# Reading a binding site: a nanobody against an Alkalimonas acetyltransferase

A tryptophan on a strand is the most distinctive residue of this site. It has a phenylalanine for company on another strand, with a tyrosine-bearing loop and an acidic residue elsewhere in the site. What should a binder place against such a mixed surface?

The target is the [ribosomal protein bS18]-alanine N-acetyltransferase from Alkalimonas, a bacterial enzyme that acetylates the N-terminal alanine of a ribosomal protein. The binder is a nanobody, numbered sequentially along the chain shown.

Target sequence: MLTIKPLTAAQLPDILSIEQQAAFAPWSLALFESCLAEDYFNFVLWDKDKLCGYYLAQQVLDEASLFNIVVAPAEQGKGFGRTLLQHMLQQAKQQYCHQVWLEVRASNTAAIALYQSAGFELTGRRKNYYQSSAGADDALVMSLKLSVS

Starting nanobody: QVQLVESGGGLVQAGDSLTLSCAASGRSILIYTMGWFRQHPGKEREFVASINGATGSTYYADSVKGRFTISRDDVKNMVYLQMNSLKPEDTAVYYCAAGNLILGGDNAEYYDYWGQGTQVTVSS

A model of the two together, with the target as the first chain:
């Protein structure tokens, strides 16, 4: 039974473990804690008692930004990324946001495909934005216009 | 709302080094892209450097690459600009700014919070 519920501080230990395993550039505890403010809407996907994934997003005026979306490695390949993304878009629409923004590594072809299938369009590119010992990677800025609800 | 206060400006000679500091309060710098901008006399503000709060990724204007380094201290909620090999052309008022974590970068319009600025003067 899949449920999506607000992310609270109680989940942060498990989320940090997943973040370290799954994320390309894992967020710190301090960053997660900073997102527990009222201008954020953050949610966790559960399969019964199992934490499968999460997202963190911010609303400023009538625009939303998706800052982080992660599926636990053991739960990948089950469509949970799409499930979380669709939930985030519906939350933004219910809050009267007219546009959603995100940023993605240019090399993350699976995420880009997911975002494009949801209607996101490329709106910008930052060359060599991501730096690592393996080299540089561009950042793509993508956006989706939401219909007025 | 984040509040930003710059410090460390002054008069130096060409070739010198200088470190600017930006103290942030009210909100964590981790949720912003933090930037340094500068304004030469009679000109519009121009981008100098930025650092993404979440990833730590940095970006620099071509005119300062290799000479300037942006960094941060998440515990003290501070952003720094190390300026090496200073030139008279670097003379400007330097501003610390906080912008949208995604949209922030080299475009000042995406920065919502600004400090009051600190003067840097580089004599020949």
């Amino acid at each position: 039974m899949l449920t999506i519920k607000p992310l609270t501080a109680a989940q942060l230990p498990d989320i940090l473990s997943i973040e370290q395993q799954a994320a390309f550039a894992p967020w710190s505890l301090a960053l997660f804690e900073s997102c527990l403010a009222e201008d954020y809407f953050n949610f966790v996907l559960w399969d019964k008692d199992k934490l499968c994934g999460y997202y963190l997003a911010q609303q400023v005026l009538d625009e939303a930004s998706l800052f982080n979306i992660v599926v636990a490695p053991a739960e990948q390949g089950k469509g949970f990324g799409r499930t979380l993304l669709q939930h985030m878009l519906q939350q933004a629409k219910q809050q009267y946001c007219h546009q959603v923004w995100l940023e993605v590594r240019a090399s993350n072809t699976a995420a880009i495909a997911l975002y494009q299938s949801a209607g996101f369009e490329l709106t910008g590119r930052r060359k060599n934005y991501y730096q690592s010992s393996a080299g540089a990677d561009d950042a793509l800025v993508m956006s989706l216009k939401l219909s007025v609800s | 709302q984040v509040q930003l206060v710059e410090s460390g400006g002054g008069l130096v000679q060409a070739g010198d080094s200088l470190t600017l500091s930006c103290a942030a309060s009210g909100r964590s710098i981790l949720i912003y892209t933090m930037g340094w901008f500068r304004q030469h006399p009679g000109k519009e503000r121009e981008f100098v450097a930025s650092i993404n709060g979440a990833t730590g990724s940095t970006y620099y204007a071509d005119s300062v690459k290799g000479r300037f380094t942006i960094s941060r201290d998440d515990v003290k909620n501070m952003v720094y600009l190390q300026m090496n090999s200073l030139k008279p052309e670097d003379t400007a008022v330097y501003y610390c700014a906080a912008g949208n974590l995604i949209l922030g970068g080299d475009n000042a319009e995406y920065y919502d919070y600004w400090g009051q600025g600190t003067q840097v003067t580089v004599s020949s």

The tryptophan is the target's W101, the phenylalanine F67, the acid D39 and the loop tyrosine Y129. In the starting model, the nanobody's CDR1 lies near D39 and a helix carrying A30, L31 and S34. CDR2 reaches Y129, and CDR3 covers F67 and W101.

All structures and outcomes here are computed, with each mutant judged by how favorably a model rates its interface; nothing is measured in the lab. Whether any of these designs really binds is unknown. Each mutant is compared with the parent sequence, meaning the best design so far.

## S28P/L101I

Problem: S28P puts a rigid proline in CDR1, while L101I swaps one aliphatic side chain for another of equal size in CDR3. Does the parent sequence tolerate the pair?

Solution: The S28P/L101I mutant is far inferior by the score, so the parent sequence stays. In the parent, S28 only grazes the target's S34, whereas L101 rests against F67. The model gives no reliable placement for the mutant, so its new contacts cannot be read. Nor can the loss be assigned to either substitution.

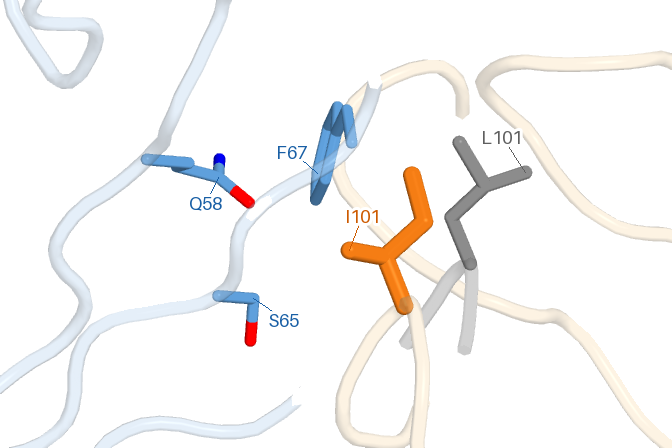
L101I beside the target's Q58, S65 and F67, with the old side chain in gray, the new one in orange and the target's residues in blue. Each close-up shows one of several predicted models, with close polar atoms joined by dashes; a bond that most other predictions lack is treated as absent in the text.

## R27H/L103F

Problem: R27H trades a fully charged CDR1 side chain for one that is mostly neutral at physiological pH. L103F brings an aromatic ring to CDR3. Does the ring make up for the charge?

Solution: Predicted affinity decreases sharply, and the parent sequence is kept. R27 forms a salt bridge with the target's D39; L103 lies against W101 and bonds to R126 through its backbone. Neither set of contacts can be traced in the mutant, whose modelled pose is not dependable. The weakened charge at 27 is a plausible cause, but the pair alone does not prove it.

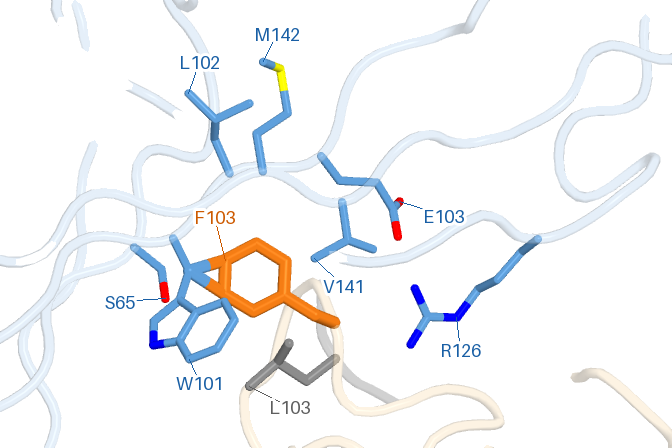
L103F with the target's S65, W101, L102, E103, R126, V141 and M142.

## R27L

Problem: R27L removes the CDR1 charge altogether and leaves a greasy side chain. Can leucine stand in for arginine?

Solution: The R27L mutant underperforms in silico by a wide margin, and the parent sequence remains. Arginine's partner is the target's D39, an acid that leucine cannot pair with. The likely reason for the drop is this lost charge pairing, although the mutant's own pose is too uncertain to show what leucine does instead.

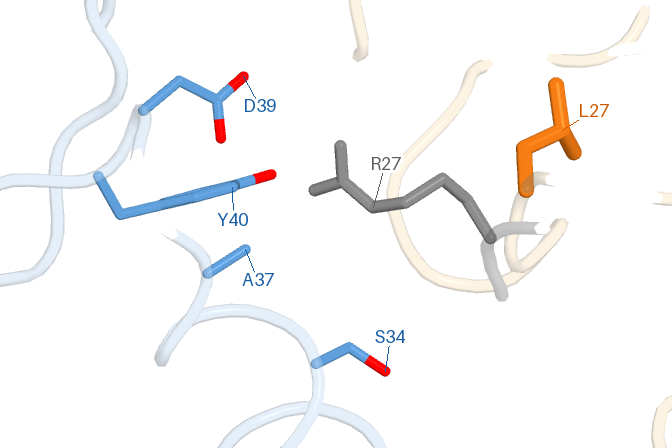
R27L with the target's S34, A37, D39 and Y40.

## A54Q

Problem: A54Q replaces a very small CDR2 side chain with a longer, polar one. Is there room for it, and use for its polarity?

Solution: The substitution is predicted to weaken binding, so the parent sequence carries on. A54 sits against the target's W27, a large aromatic residue. Glutamine is bulkier and more polar, which probably suits that neighbor less well. The model does not settle on a pose that would confirm this.

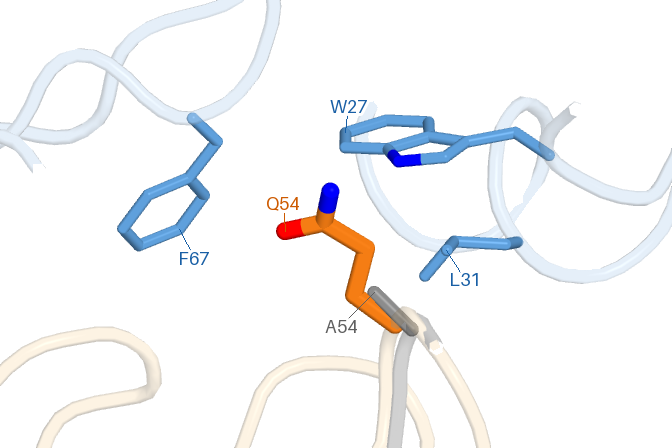
A54Q with the target's W27, L31 and F67.

## L101V

Problem: L101V shortens an aliphatic side chain in CDR3. Does so modest a trim matter?

Solution: By the score, this mutant is far inferior, and the parent sequence is unchanged. L101 covers part of the target's F67, and valine has less nonpolar surface to offer that ring. This is a reasonable inference rather than an observation, since valine's position cannot be trusted.

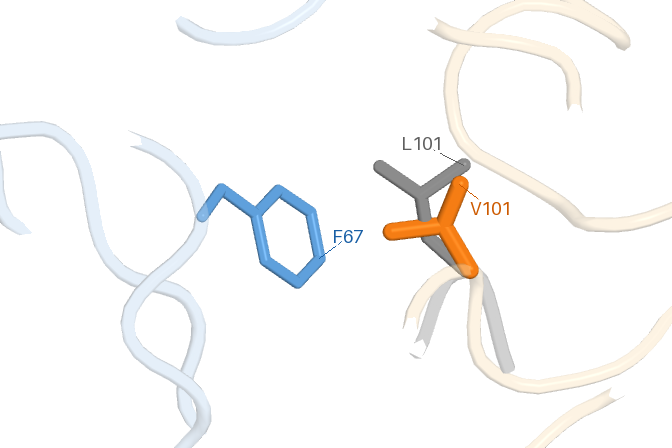
L101V with the target's F67.

## S57D/L103N

Problem: S57D gives CDR2 a negative charge, and L103N makes a greasy CDR3 position polar. How does the interface take both?

Solution: Binding is predicted to weaken greatly, and the parent sequence holds. S57 touches the target's Y129 and its side chain hydrogen-bonds to that residue's backbone. L103 lies on W101, where a polar asparagine is probably a poorer match than leucine. With both substitutions made together and no dependable pose, their shares of the loss stay unknown.

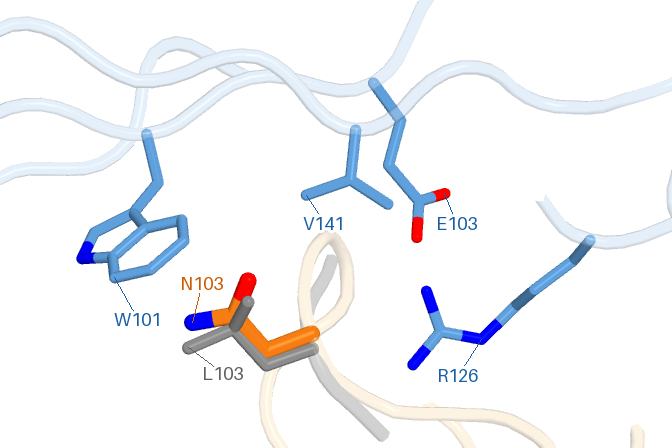
L103N with the target's W101, E103, R126 and V141.

## L101W/Y110R

Problem: L101W enlarges the CDR3 side chain into a broad aromatic one, and Y110R replaces an aromatic residue with a positive charge. Does the pair help or hurt?

Solution: The L101W/Y110R mutant outperforms in silico and becomes the parent sequence. The binder's new W101 reaches the target's W27, L31 and F67, where leucine met only F67. R110 forms a salt bridge with the target's E63, while the old tyrosine had no lasting contact. There are costs: A54 loses W27, and L103 loses its backbone bond to R126. More aromatic surface and a new charge pair plausibly outweigh them, though the pair does not show how much each contributes.

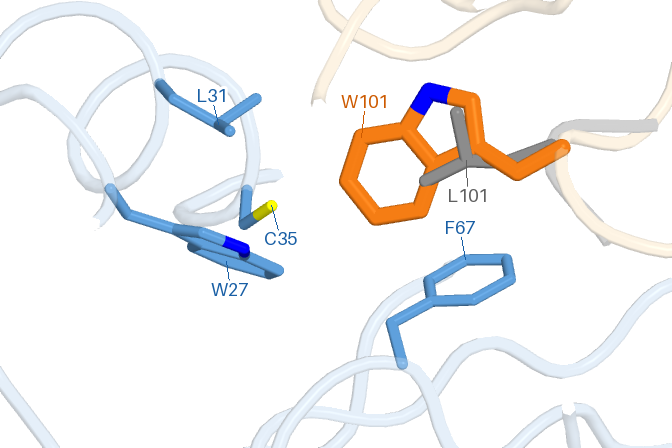
L101W with the target's W27, L31, C35 and F67.

## G105L

Problem: G105L gives a side chain to a CDR3 position that has none. Does filling the space pay off, or does the loop suffer from losing its glycine?

Solution: Predicted affinity increases, and G105L joins the parent sequence. Glycine makes no lasting contact here, whereas leucine lies against the target's R126. The gain probably comes from this added nonpolar surface, which can rest on the carbon-rich part of an arginine side chain.

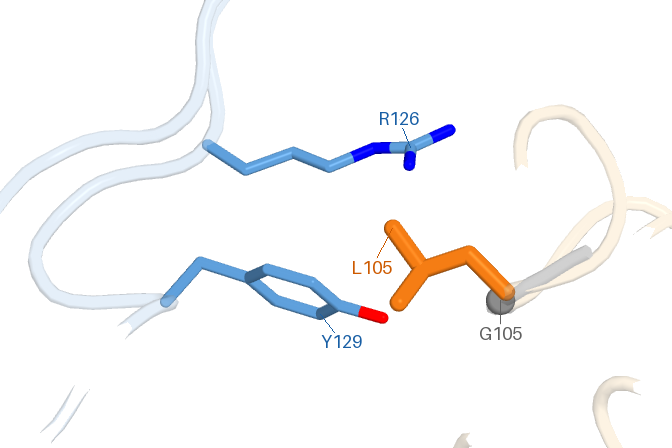
G105L with the target's R126 and Y129.

## L103K/R110Q

Problem: L103K introduces a positive charge in CDR3 while R110Q removes one. Can the charge simply move?

Solution: The mutant is inferior by the score, so the parent sequence stays. K103 takes over the salt bridge with the target's E63, keeps touching W101 and regains a backbone bond to R126. N100 also gains contact with F67. Q110, by contrast, makes no lasting contact. On paper the contacts look richer, so they do not explain the result, and neither substitution can be singled out.

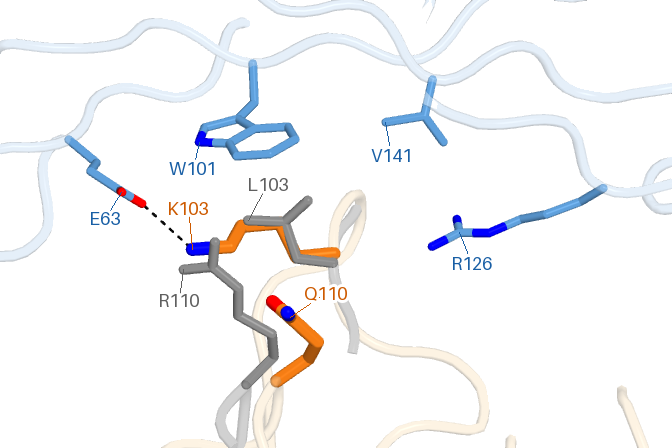
L103K/R110Q with the target's E63, W101, R126 and V141.

## R27H

Problem: R27H returns, now alone and in an improved parent sequence. Is histidine acceptable without a second substitution beside it?

Solution: It is not, in the model's view: predicted affinity falls steeply and the parent sequence is retained. R27 pairs with the target's D39, and a mostly neutral histidine is likely a weaker partner for that acid. The same reasoning fits R27L, which has no charge at all. Histidine's actual contacts remain unclear.

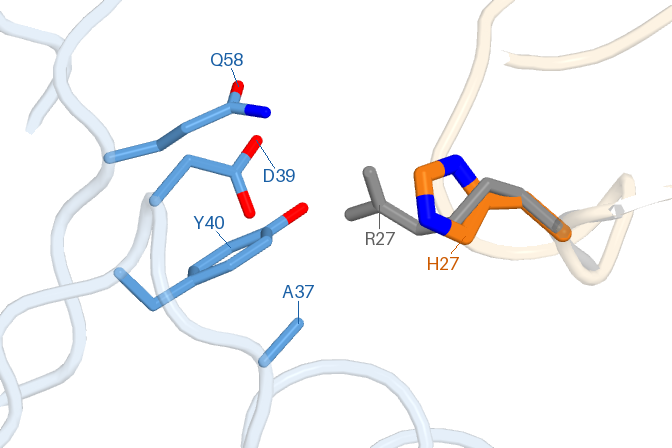
R27H, laid onto the earlier design's pose, with the target's A37, D39, Y40 and Q58.

## D112Y

Problem: D112Y exchanges a small acid near the end of CDR3 for a large aromatic residue. Is the charge worth more than the ring?

Solution: The ring wins: this mutant is superior by the score and becomes the parent sequence. D112 hardly met the target's V60, but Y112 settles firmly against it. A larger, less polar side chain probably suits a valine better than a charged one does.

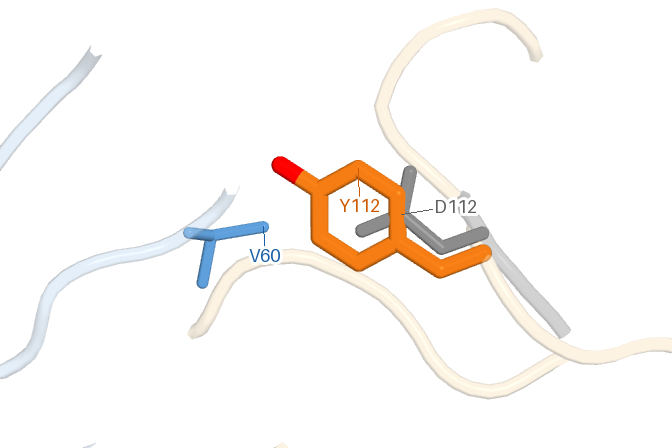
D112Y with the target's V60.

## S57D/I102M

Problem: S57D puts the acid back into CDR2, this time with I102M, which swaps a branched CDR3 side chain for a flexible one. What happens now?

Solution: The mutant is predicted to bind far more weakly, and the parent sequence is kept. D57 loses both the contact with the target's Y129 and the bond to its backbone, and L105 lets go of Y129 too. M102 keeps all of isoleucine's contacts, including the backbone bond to R126. New contacts from S28, N100 and L103 do not rescue the score. The visible damage is around S57D, yet I102M is not cleared.

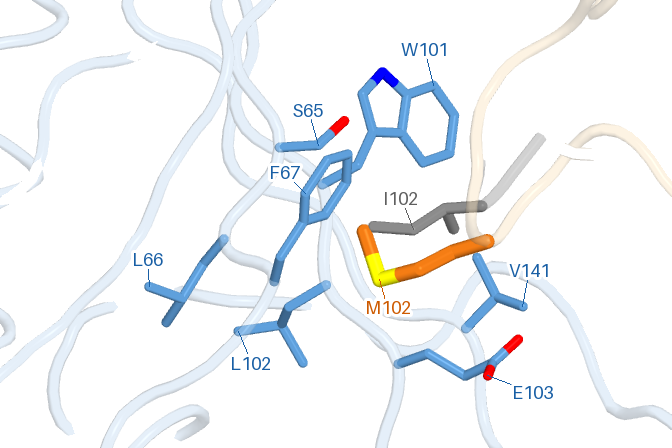
I102M with the target's S65, L66, F67, W101, L102, E103 and V141.

## L30F/I102V

Problem: L30F enlarges a CDR1 side chain, and I102V trims one in CDR3. Do the two changes balance?

Solution: They do not; the mutant underperforms by a large margin and the parent sequence stands. L30 lies on the target's A30 and L31, while I102 touches S65, F67, W101, L102 and E103. Valine would offer this cluster less surface, a possible contribution to the loss. Without a dependable pose, the two effects cannot be separated.

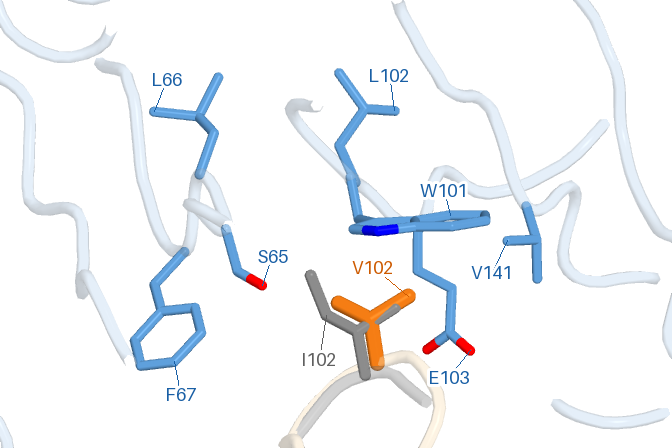
I102V with the target's S65, L66, F67, W101, L102, E103 and V141.

## S57R

Problem: S57R places a long, positively charged side chain in CDR2. Does extra reach bring extra binding?

Solution: Predicted affinity decreases, and the parent sequence is unchanged. R57 keeps serine's contacts with the target's Y129, including the bond to its backbone, and adds Y130. S28 also gains a hydrogen bond to S34. However, L105 loses its contact with Y129, perhaps because the larger residue disturbs this area. That loss may be part of the cost.

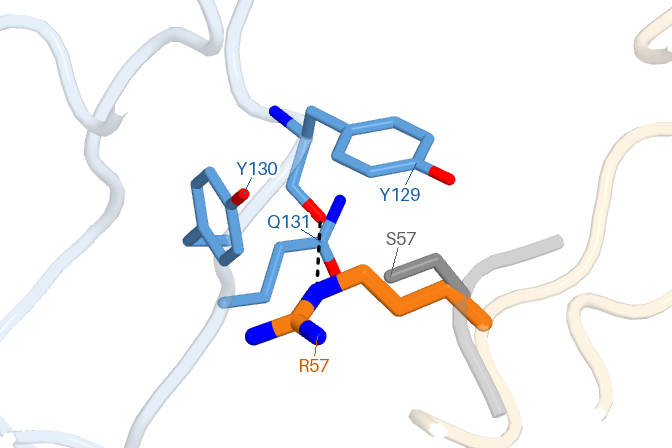
S57R with the target's Y129, Y130 and Q131.

## N52S

Problem: N52S shortens a polar side chain in CDR2 while keeping it polar. Is this a harmless exchange?

Solution: The model rates it far inferior, so the parent sequence remains. Both residues make only slight contact with the target's Y129. Elsewhere, A54 loses L31, while S28 gains a bond to S34 and T55 gains contact with Y130. These mixed, small shifts do not account for so large a drop.

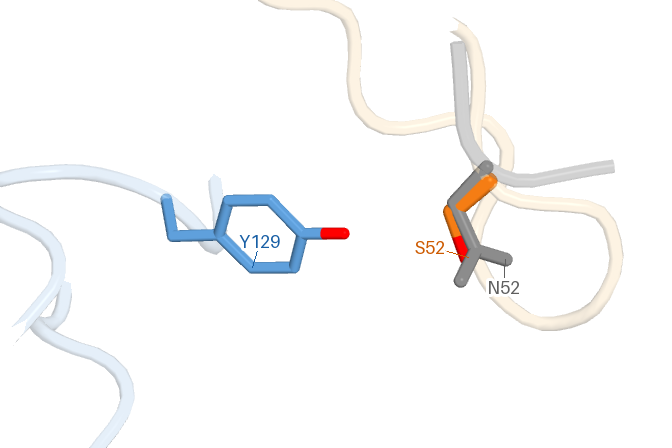
N52S with the target's Y129.

## R110Y

Problem: R110Y restores the starting nanobody's tyrosine in CDR3, leaving the other accepted substitutions in place. Is the arginine still needed?

Solution: The reversion is predicted to weaken binding, and the parent sequence keeps R110. Arginine's salt bridge with the target's E63 disappears, and tyrosine finds no lasting contact to replace it. Losing this charge pair is the likely reason. Here, the value of position 110 is tested on its own.

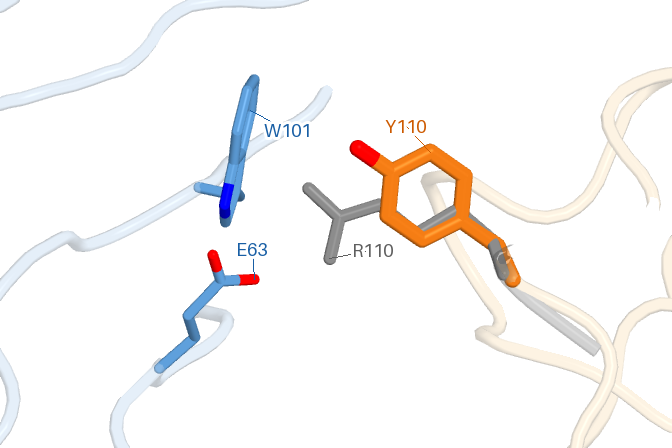
R110Y with the target's E63 and W101.

## I102L

Problem: I102L keeps the size and greasiness of the CDR3 side chain and changes only its branching. Can the site tell the difference?

Solution: Apparently so: the mutant is inferior by the score, and the parent sequence stays. L102 retains the target's S65, W101, L102 and E103 and the backbone bond to R126, but loses F67. L105 also loses Y129. Isoleucine's shape probably fits this cluster better.

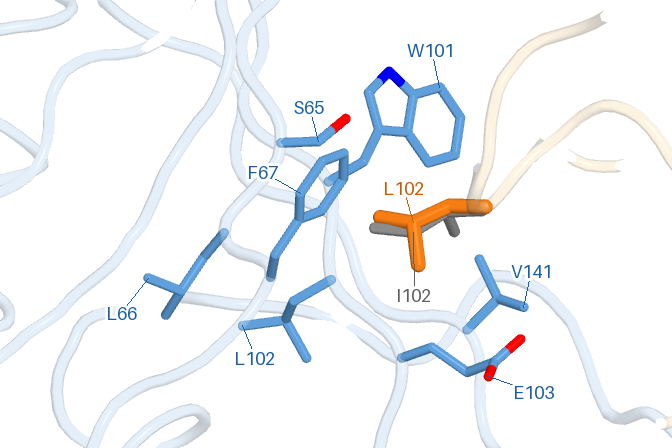
I102L with the target's S65, L66, F67, W101, L102, E103 and V141.

## The best design

The best design carries L101W/Y110R/G105L/D112Y and is far superior to the starting nanobody by the score.

Final nanobody: QVQLVESGGGLVQAGDSLTLSCAASGRSILIYTMGWFRQHPGKEREFVASINGATGSTYYADSVKGRFTISRDDVKNMVYLQMNSLKPEDTAVYYCAAGNWILGLDNAERYYYWGQGTQVTVSS

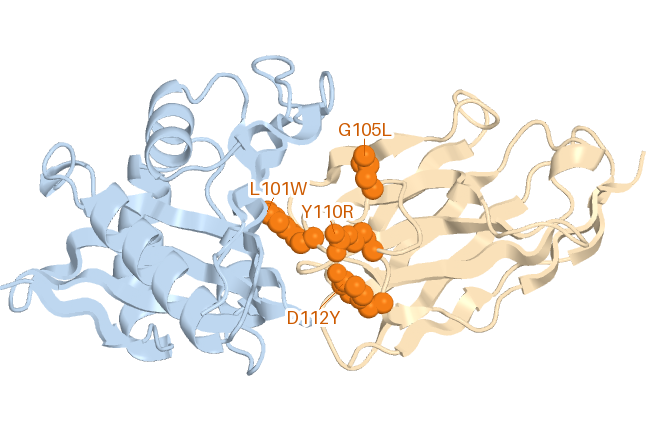
The whole final complex, with the target in pale blue, the binder in pale orange and the side chains that differ from the start as orange spheres.

## What this target wants from a binder

The predictions favor a binder that matches charge at two points and covers the greasy surface between them. In CDR1, position 27 needs a full positive charge for the target's D39; both leucine and histidine fail there when tried alone. In CDR3, position 110 also favors arginine, facing E63.

Position 101 favors a large aromatic side chain against F67. Valine alone is much worse than leucine, while tryptophan's gain came together with Y110R. Position 102 favors isoleucine in the cluster around the target's W101: leucine alone is worse, and methionine and valine were tested only in losing pairs. Leucine at 105 and tyrosine at 112 each add useful nonpolar contact, with R126 and V60 respectively.

In CDR2, small residues are favored. Serine at 57 outscores arginine, and aspartate lost in both of its pairs. Alanine at 54 outscores glutamine, and asparagine at 52 should be kept even though its contacts do not show why. Leucine at 103 is the cautious choice, since phenylalanine, asparagine and lysine each failed only alongside another substitution.

The predictions advise against giving up the charge facing D39 or E63, trimming the side chain over F67, or crowding the CDR2 surface near Y129. They also warn that extra contacts do not guarantee a better score, as L103K/R110Q and S57R both show.